# A nanobody against a plant copper chaperone: one edit at a time

The target is the cytochrome c oxidase copper chaperone from Mesangiospermae, the main group of flowering plants; the stretch shown may be one domain of it.

Target sequence: MGNSTSVKTEASDSAEQPAAPAPAPETKPKKKICCACPDTKKLRDDCIVQNGEDACGKFIEAHLQCLRAEGFNV

Starting nanobody, the first reference, with both chains numbered sequentially from their first residue: QVQLQESGGGLVQAGGSLRLSCAGSGRTEDASAFAWFRQAPGKEREFVSSIDVRPPFTVYRDSVKGRFTIARDNAANAVYLQMNSLKPEDTAVYYCAADFEDEEDDYWGQGTQVTVSS

Predicted starting complex, target first:
């Protein structure tokens, strides 16, 4: 009985599929800006809740810097 | 159930203004944030602005800062986007979205067309 191990010729059957997620505009969930950088977002939000937005400029800027590092044009 | 409906789009000359509205119904009062996105033909949908609900806070795409203002009216259950100093590159279909922290997918409206002519 031939072993179906004809070995996965998947190497080629993979057709370059390992080429990472080649399809650029694929169905992958986009990273939501509301949820990116959760650590800096929490610090910003905690400060705003406790002290008001006007007192939290440093935390606001830190969160914006993290968003920019994630690729958001903000 | 969440329902969002955009309105206020239209044709405007460069330098003009439009105000978009997003009327929400259903459980939209439970949303954690609302946002505006836009998509021009042949391009990927892109973020324009967002407003967090608790605590309230706004974020803008760099290219619209100082020209666009997002606002939320809790009593009307509505979100607005005031767009001033419009440019032809702002031409797109604008979508309103609602985000819930306990759900991965956003809820989207049908879109409203904004066309800026020079």
């Amino acid at each position: 009985m031939g072993n179906s191990t004809s070995v996965k010729t998947e190497a080629s059957d993979s057709a370059e599929q390992p080429a990472a997620p080649a399809p650029a505009p694929e169905t992958k969930p986009k990273k939501k800006i509301c949820c990116a950088c959760p650590d800096t977002k929490k610090l910003r939000d905690d400060c705003i809740v406790q002290n008001g937005e006007d007192a939290c400029g440093k935390f606001i800027e830190a969160h914006l810097q993290c968003l920019r590092a994630e690729g958001f044009n903000v | 159930q969440v329902q969002l409906q955009e309105s206020g789009g239209g044709l405007v000359q460069a330098g003009g203004s439009l105000r978009l509205s997003c009327a929400g119904s259903g459980r939209t009062e439970d949303a954690s944030a609302f946002a505006w996105f836009r998509q021009a033909p042949g391009k990927e949908r892109e973020f324009v602005s967002s407003i967090d609900v608790r605590p309230p806070f706004t974020v803008y795409r760099d290219s619209v800062k100082g020209r666009f203002t997002i606002a939320r009216d809790n009593a009307a259950n509505a979100v607005y986007l005031q767009m001033n100093s419009l440019k032809p590159e702002d031409t797109a279909v604008y979508y309103c979205a609602a985000d819930f922290e306990d759900e991965e997918d956003d809820y989207w409206g049908q879109g409203t067309q904004v066309t800026v002519s020079s």

Every structure and every binding outcome here is computed, and no laboratory affinity measurement stands behind any of them.

## F57W

The first mutant changes Phe57, in the binder's CDR2, to Trp. The predicted grip of the F57W variant on the target neither tightens nor loosens. In the reference, Phe57 lies against the target's Arg44, Ile48, Glu53 and Ile60. Trp57 keeps Arg44, Ile48 and Ile60, gives up Glu53, and reaches His63 and Leu64. Elsewhere, the binder's Asp62 loses its packing against target Val74. One large aromatic replaces another, so the gains and losses may simply offset each other. The edit is not carried forward, and Phe57 stays in the reference.

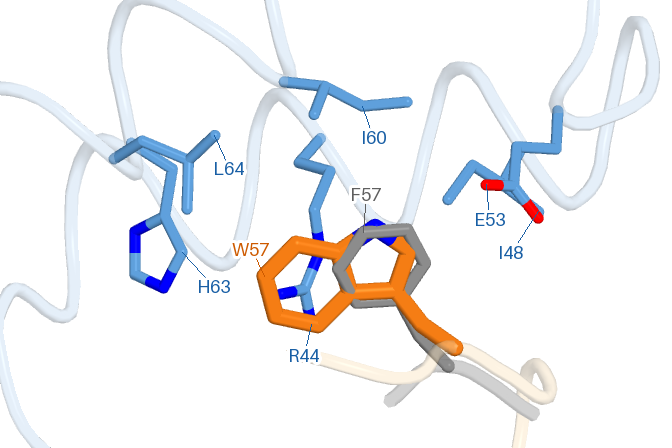
Close-up of F57W, with the old side chain in gray, the new one in orange, and target residues Arg44, Ile48, Glu53, Ile60, His63 and Leu64 in blue. Only one of the repeated predictions is pictured each time, with dashes for its possible hydrogen bonds; the text follows the consensus of the predictions, so the two can differ.

## P55A

Next is Pro55, also in CDR2, changed to Ala. The predicted binding outcome for P55A, with the reference as the point of comparison, is a large loss. Pro55 rests against Asp45, Ile48 and Val49 of the target. For the mutant, the model never settles on a placement we can trust, so there are no new contacts to read. A fair inference is that Ala, being smaller, offers less nonpolar surface to Ile48 and Val49. Pro55 stays.

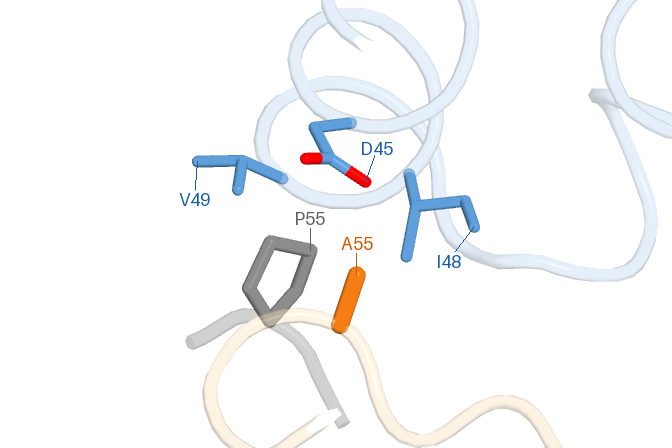
Close-up of P55A, with target residues Asp45, Ile48 and Val49.

## V59A

We move along CDR2 to Val59, which becomes Ala. Swap in V59A and the binder ends up, by prediction, plainly weaker. Val59 has one partner in the reference, the target's Val74, and the two nonpolar side chains pack together. The mutant has no reliable modelled pose, so we cannot say what Ala59 touches. The likely reason is size again: Ala keeps the nonpolar character but has less of it to set against Val74. The reference keeps Val59.

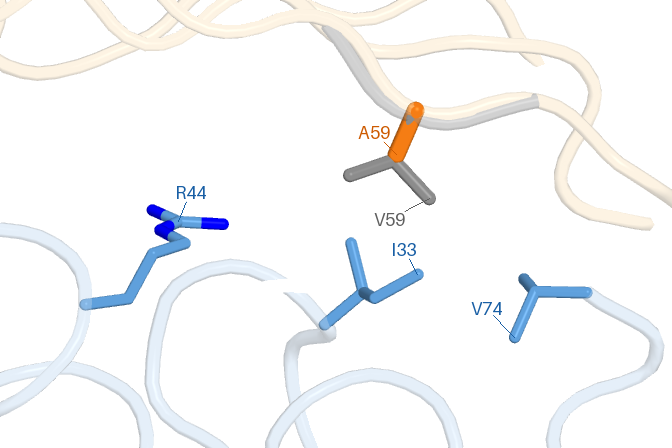
Close-up of V59A, the variant laid onto the earlier design's pose, with target residues Ile33, Arg44 and Val74.

## D52Q

This mutant turns Asp52, in CDR2, into Gln. The grip of the D52Q variant on the target is predicted to tighten, by a plain margin. Asp52 forms a salt bridge with target Arg44, but it also sits close to target Asp45, and two negative charges repel. Gln52 has no charge, and it hydrogen-bonds to Lys41, Arg44 and Asp45. There is a small cost elsewhere, as the binder's Asp106 loses its packing against target Lys32. Relief from the repulsion at Asp45 probably helps. The edit is carried forward, and the reference now has Gln52.

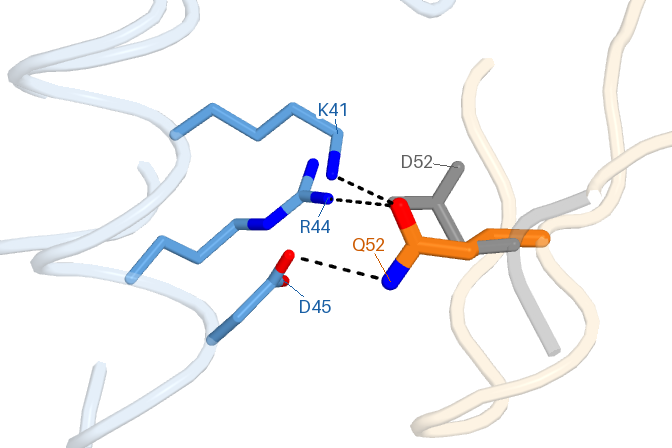
Close-up of D52Q, with target residues Lys41, Arg44 and Asp45.

## F57L

With Gln52 in place, we return to Phe57 and change it to Leu. The predicted binding outcome for F57L, with the reference as the point of comparison, is a large loss. Phe57 still covers Arg44, Ile48, Glu53 and Ile60 of the target. The Leu57 mutant gives no dependable pose, so its contacts cannot be compared. Leu is nonpolar too, which suggests that a greasy side chain is not enough by itself at this position. Beyond that, the contacts leave the size of the drop unexplained. Phe57 stays.

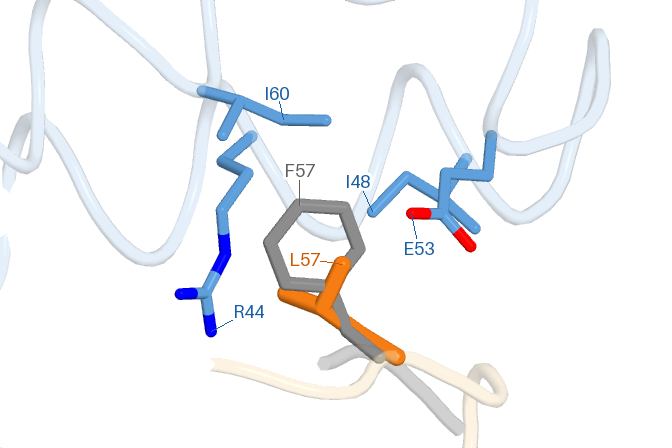
Close-up of F57L, with target residues Arg44, Ile48, Glu53 and Ile60.

## Q52E

Back at position 52, Gln becomes Glu. Swap in Q52E and the binder is expected to end up weaker, again by a plain margin. Gln52 hydrogen-bonds to the target's Lys41, Arg44 and Asp45. Glu52 forms salt bridges with Lys41 and Arg44, and Asp106 regains its packing against Lys32. On paper that looks generous, yet the mutant falls behind. The probable culprit is the negative charge, which once more sits near Asp45, just as it did with the original Asp52. The reference keeps Gln52.

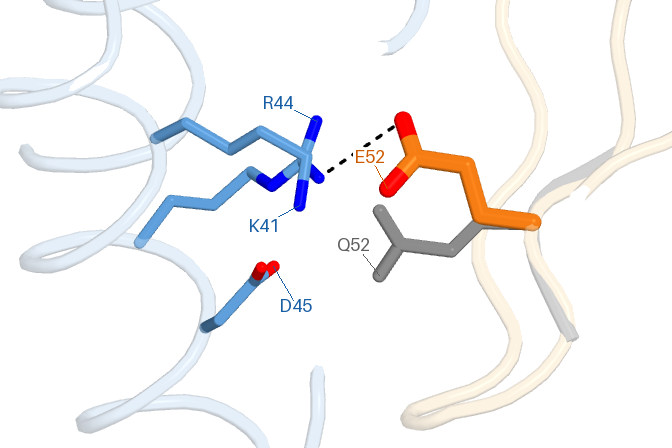
Close-up of Q52E, with target residues Lys41, Arg44 and Asp45.

## P55M

Pro55 comes up again, this time changed to Met. The grip of the P55M variant on the target loosens badly in the prediction. In the reference, Pro55 packs against target residues Asp45, Ile48 and Val49. The mutant's pose is too uncertain to interpret. Met is nonpolar and larger than Pro, whereas Ala was nonpolar and smaller, and both do worse. That hints at a spot where the size of the side chain matters as well as its polarity. Pro55 remains.

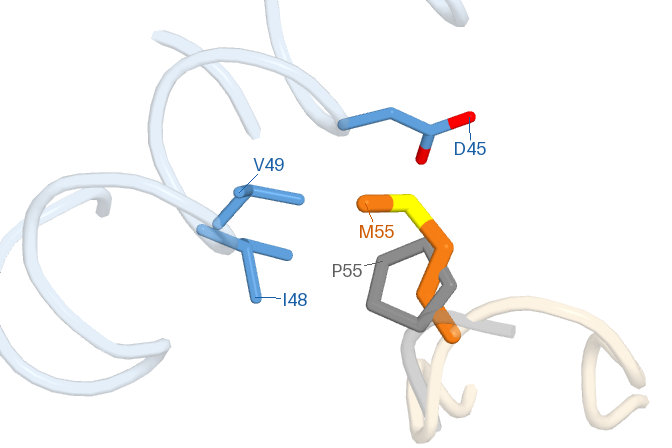
Close-up of P55M, with target residues Asp45, Ile48 and Val49.

## P55A, now beside Gln52

We have seen this edit on the starting design; here it is made on the reference that carries Gln52. The predicted binding outcome for P55A, with that reference as the point of comparison, is a plain loss. This time the modelled contacts can be read. Ala55 still packs against the target's Asp45 and Ile48, but the contact with Val49 is gone. This fits the earlier inference that a smaller side chain covers less of the nonpolar surface here. Pro55 stays in the reference.

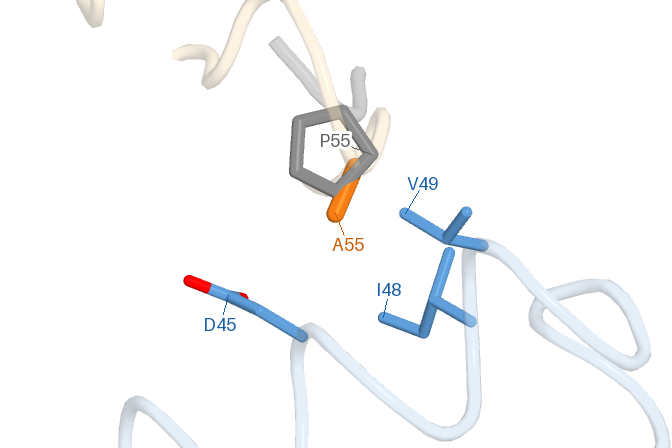
Close-up of P55A in the Gln52 background, with target residues Asp45, Ile48 and Val49.

## F57A

Position 57 has now been Phe, Trp and Leu, and this mutant makes it Ala. Swap in F57A and the binder is predicted to end up plainly stronger. Phe57 had broad contact with Arg44, Ile48, Glu53 and Ile60 of the target. Ala57 only grazes the first three and no longer meets Ile60. What appears instead is next door: the binder's Thr58 gains a hydrogen bond from its backbone to target Glu53, and a further hydrogen bond to the same residue. Perhaps the small side chain leaves room for Thr58 to come close. That would not tell us why Leu did so poorly. The edit is carried forward, so the reference now has Gln52 and Ala57.

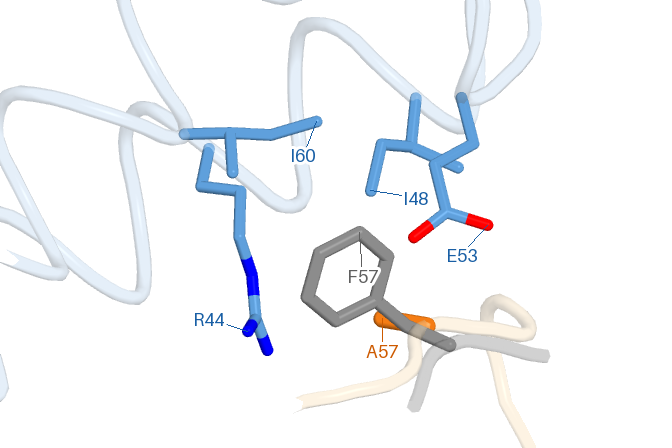
Close-up of F57A, with target residues Arg44, Ile48, Glu53 and Ile60.

## D99L

Now we cross to CDR3, where Asp99 becomes Leu. The grip of the D99L variant on the target tightens, again a plain gain and again a prediction. Asp99 makes a salt bridge with target Lys32 and packs against Cys34. Leu99 gives up the salt bridge and keeps Cys34. The surroundings change too. The backbone of Phe100 gains a hydrogen bond to Lys32, Glu101 packs against Cys35, and Asp106 packs against Lys32. On the other side of the ledger, Asp62 loses Val74 and the backbone of Glu104 loses its hydrogen bond to Lys32. A nonpolar side chain may simply suit Cys34 better than a charged one. The edit is carried forward, and Leu99 joins Gln52 and Ala57.

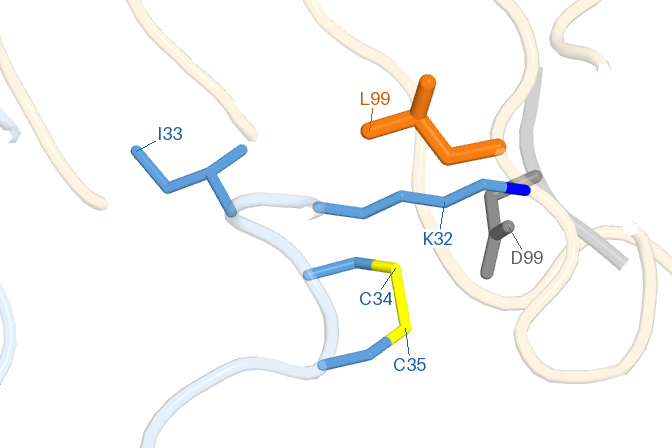
Close-up of D99L, with target residues Lys32, Ile33, Cys34 and Cys35.

## L99F

The same position moves from Leu to Phe. The computed binding outcome for L99F, with the reference as the point of comparison, is a large loss. Leu99 packs against the target's Cys34. With Phe99, the model offers no placement firm enough to describe. Phe is also nonpolar, but it is bulkier and aromatic, so the likeliest reading is that it is too big for this spot. Leu99 stays.

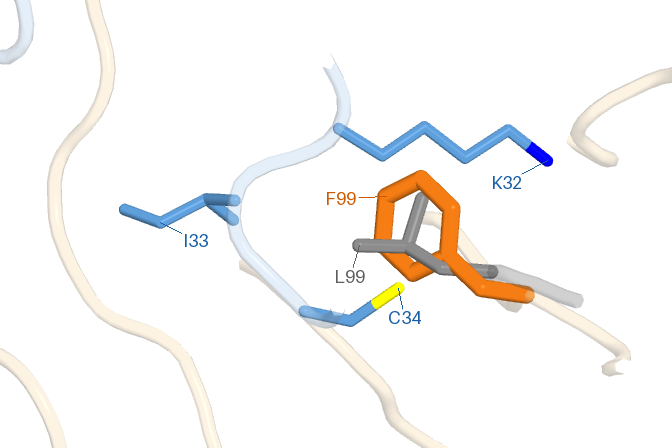
Close-up of L99F, the variant laid onto the earlier design's pose, with target residues Lys32, Ile33 and Cys34.

## P56Y

Back in CDR2, Pro56 becomes Tyr. Swap in P56Y and the binder ends up plainly weaker, according to the prediction. Pro56 makes only glancing contact with target Ile48, and Tyr56 does no more than that. A much larger aromatic side chain therefore brings no extra contact with the target. The contacts do not explain why the mutant falls behind rather than staying level. Pro56 is kept.

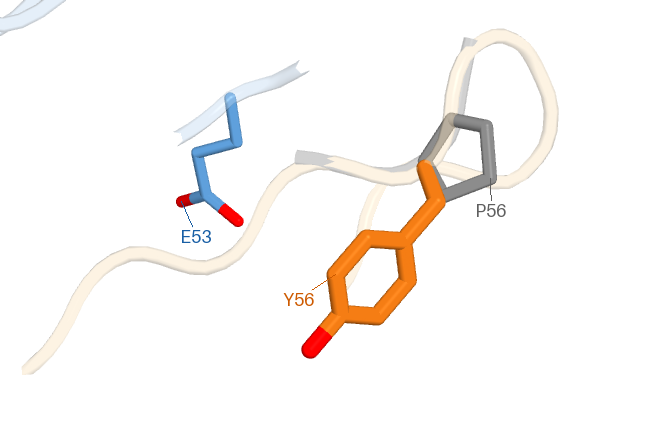
Close-up of P56Y, with target residue Glu53.

## E101K

In CDR3, Glu101 changes to Lys, a reversal of charge. The predicted grip of the E101K variant on the target loosens by a large margin. Glu101 packs against target Cys35 in the reference. The mutant's pose cannot be trusted, so the fate of that contact is unknown. Still, the target has a run of lysines just ahead of its neighbouring cysteines, and a positive charge brought to this area would probably be repelled. Glu101 stays.

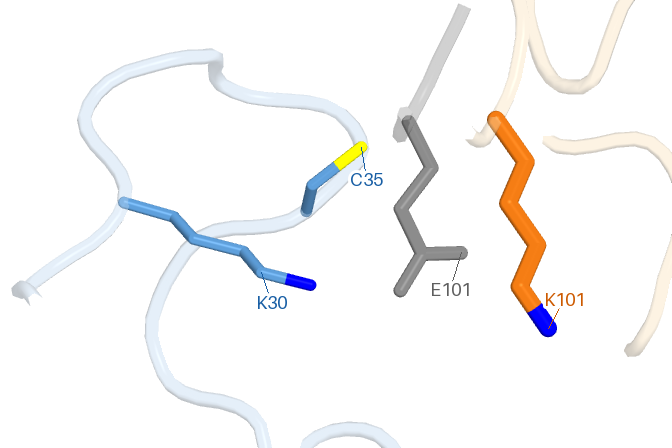
Close-up of E101K, the variant laid onto the earlier design's pose, with target residues Lys30 and Cys35.

## P55A, now beside Gln52, Ala57 and Leu99

Here is the Pro55 to Ala edit once more, on the current reference. The predicted binding outcome for P55A, with this reference as the point of comparison, is a large loss. Pro55 packs against the target's Asp45, Ile48 and Val49, while Ala55 holds no lasting contact at all. The whole binder shifts in the model, and Gln52 loses its hydrogen bonds to Lys41, Arg44 and Asp45. The smaller side chain may give too little hold to keep this part of CDR2 in place. Pro55 stays.

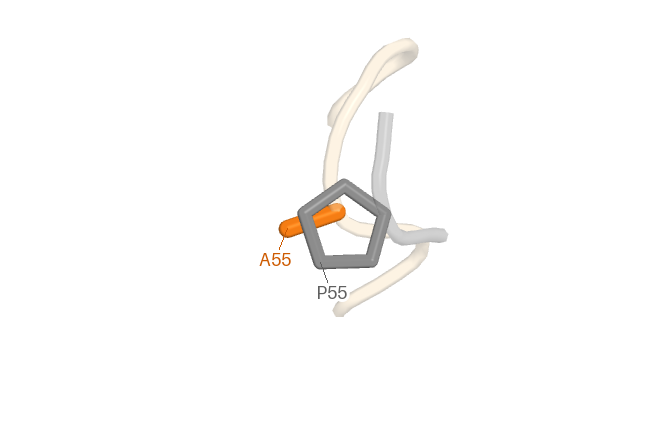
Close-up of P55A in the Gln52, Ala57 and Leu99 background, the old binder laid onto the new pose, with no target residue close enough to be drawn.

## E103R

Glu103, in CDR3, becomes Arg. Swap in E103R and the binder ends up far weaker in the prediction. The recorded contact in the reference comes from the backbone of Glu103, which hydrogen-bonds to target Lys32; the side chain is not credited with one. The mutant has no settled pose. An acidic side chain near Lys32 probably helps through its charge, and Arg replaces it with a positive one. Glu103 is kept.

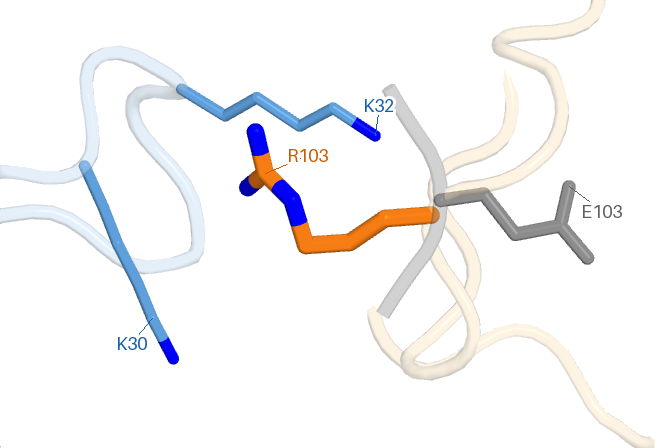
Close-up of E103R, the variant laid onto the earlier design's pose, with target residues Lys30 and Lys32.

## E103Y

The same residue now becomes Tyr, which is neutral and aromatic. The grip of the E103Y variant on the target is expected to loosen, and by a lot. The starting point is again the hydrogen bond from the backbone of Glu103 to target Lys32, and again the mutant's pose is too unsure to read. Tyr, unlike Arg, should not repel a lysine. What the two edits share is the loss of the negative charge, which may be what matters. Glu103 stays.

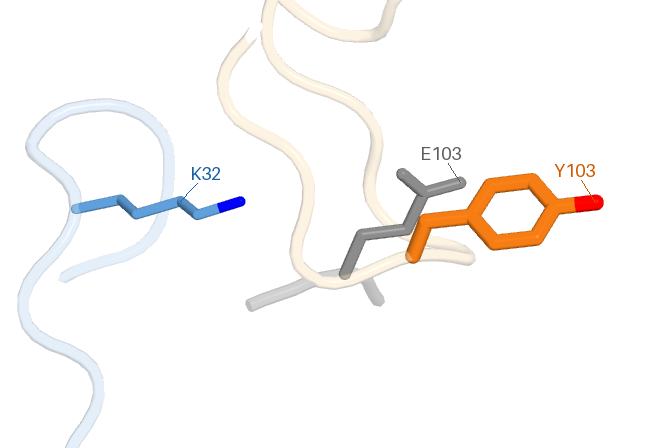
Close-up of E103Y, the variant laid onto the earlier design's pose, with target residue Lys32.

## S50L

This mutant takes Ser50, in CDR2, to Leu. The predicted binding outcome for S50L, with the reference as the point of comparison, is a plain gain. Ser50 is small and polar, and it just brushes target Ile33. Leu50 packs against both Ile33 and Cys34. More nonpolar surface facing Ile33 is the natural explanation. The edit is carried forward.

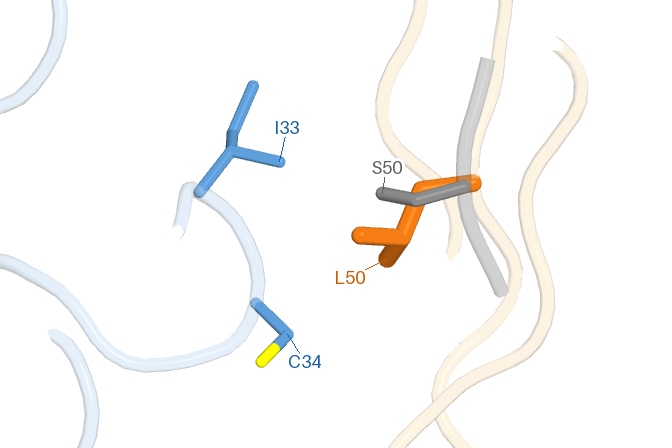
Close-up of S50L, with target residues Ile33 and Cys34.

## The overall best design

The last reference is the best of the series. It carries S50L, D52Q, F57A and D99L together, and it is predicted to bind far better than the starting nanobody.

Final sequence: QVQLQESGGGLVQAGGSLRLSCAGSGRTEDASAFAWFRQAPGKEREFVSLIQVRPPATVYRDSVKGRFTIARDNAANAVYLQMNSLKPEDTAVYYCAALFEDEEDDYWGQGTQVTVSS

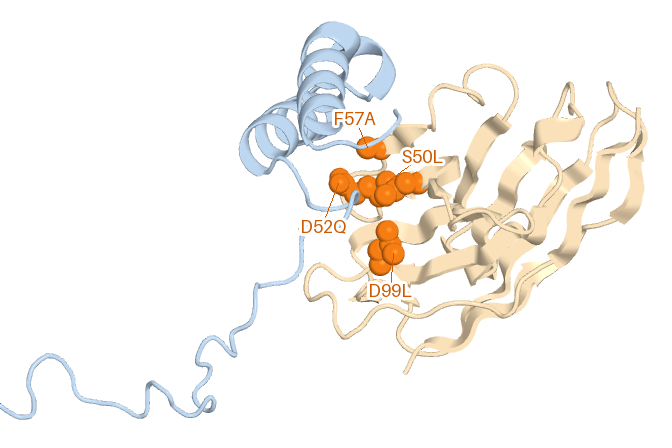
The whole final complex, with the target in pale blue, the binder in pale orange, and the side chains that differ from the start as orange spheres.

## What this target wants from a binder

The predictions favor a binder that reads this surface in patches. Around target Ile33, Cys34 and Val74, they favor nonpolar side chains of moderate size: Leu at 50, Val at 59 and Leu at 99. Ala at 59 looks too small and Phe at 99 too large. Phe47 also packs against Ile33 and Val74, though no edit tests it.

Near target Lys41, Arg44 and Asp45, position 52 does best with a neutral side chain that can hydrogen-bond. Both acids tried there, Asp and Glu, fare worse than Gln, probably because of Asp45. Beside it, Pro55 is worth protecting: Ala loses on three different references, and Met loses too.

Position 57 deserves caution. Ala does better than Phe, with Thr58 then bonding to target Glu53, but Trp matches Phe and Leu does badly, so no simple rule about size or greasiness covers them all. At 56, Tyr in place of Pro is a predicted step back with no clear cause.

Facing target Lys32 and its neighbours, the predictions favor keeping CDR3 acidic at 101 and 103, and avoiding a positive charge at either. Asp106, which forms a salt bridge with Lys32, fits that picture but is never edited. Asp99 shows the limit of the idea, since trading that acid for Leu helps. Finally, the binder's Lys65 sits near target Arg68, a pairing of like charges that remains in the best design and is untested.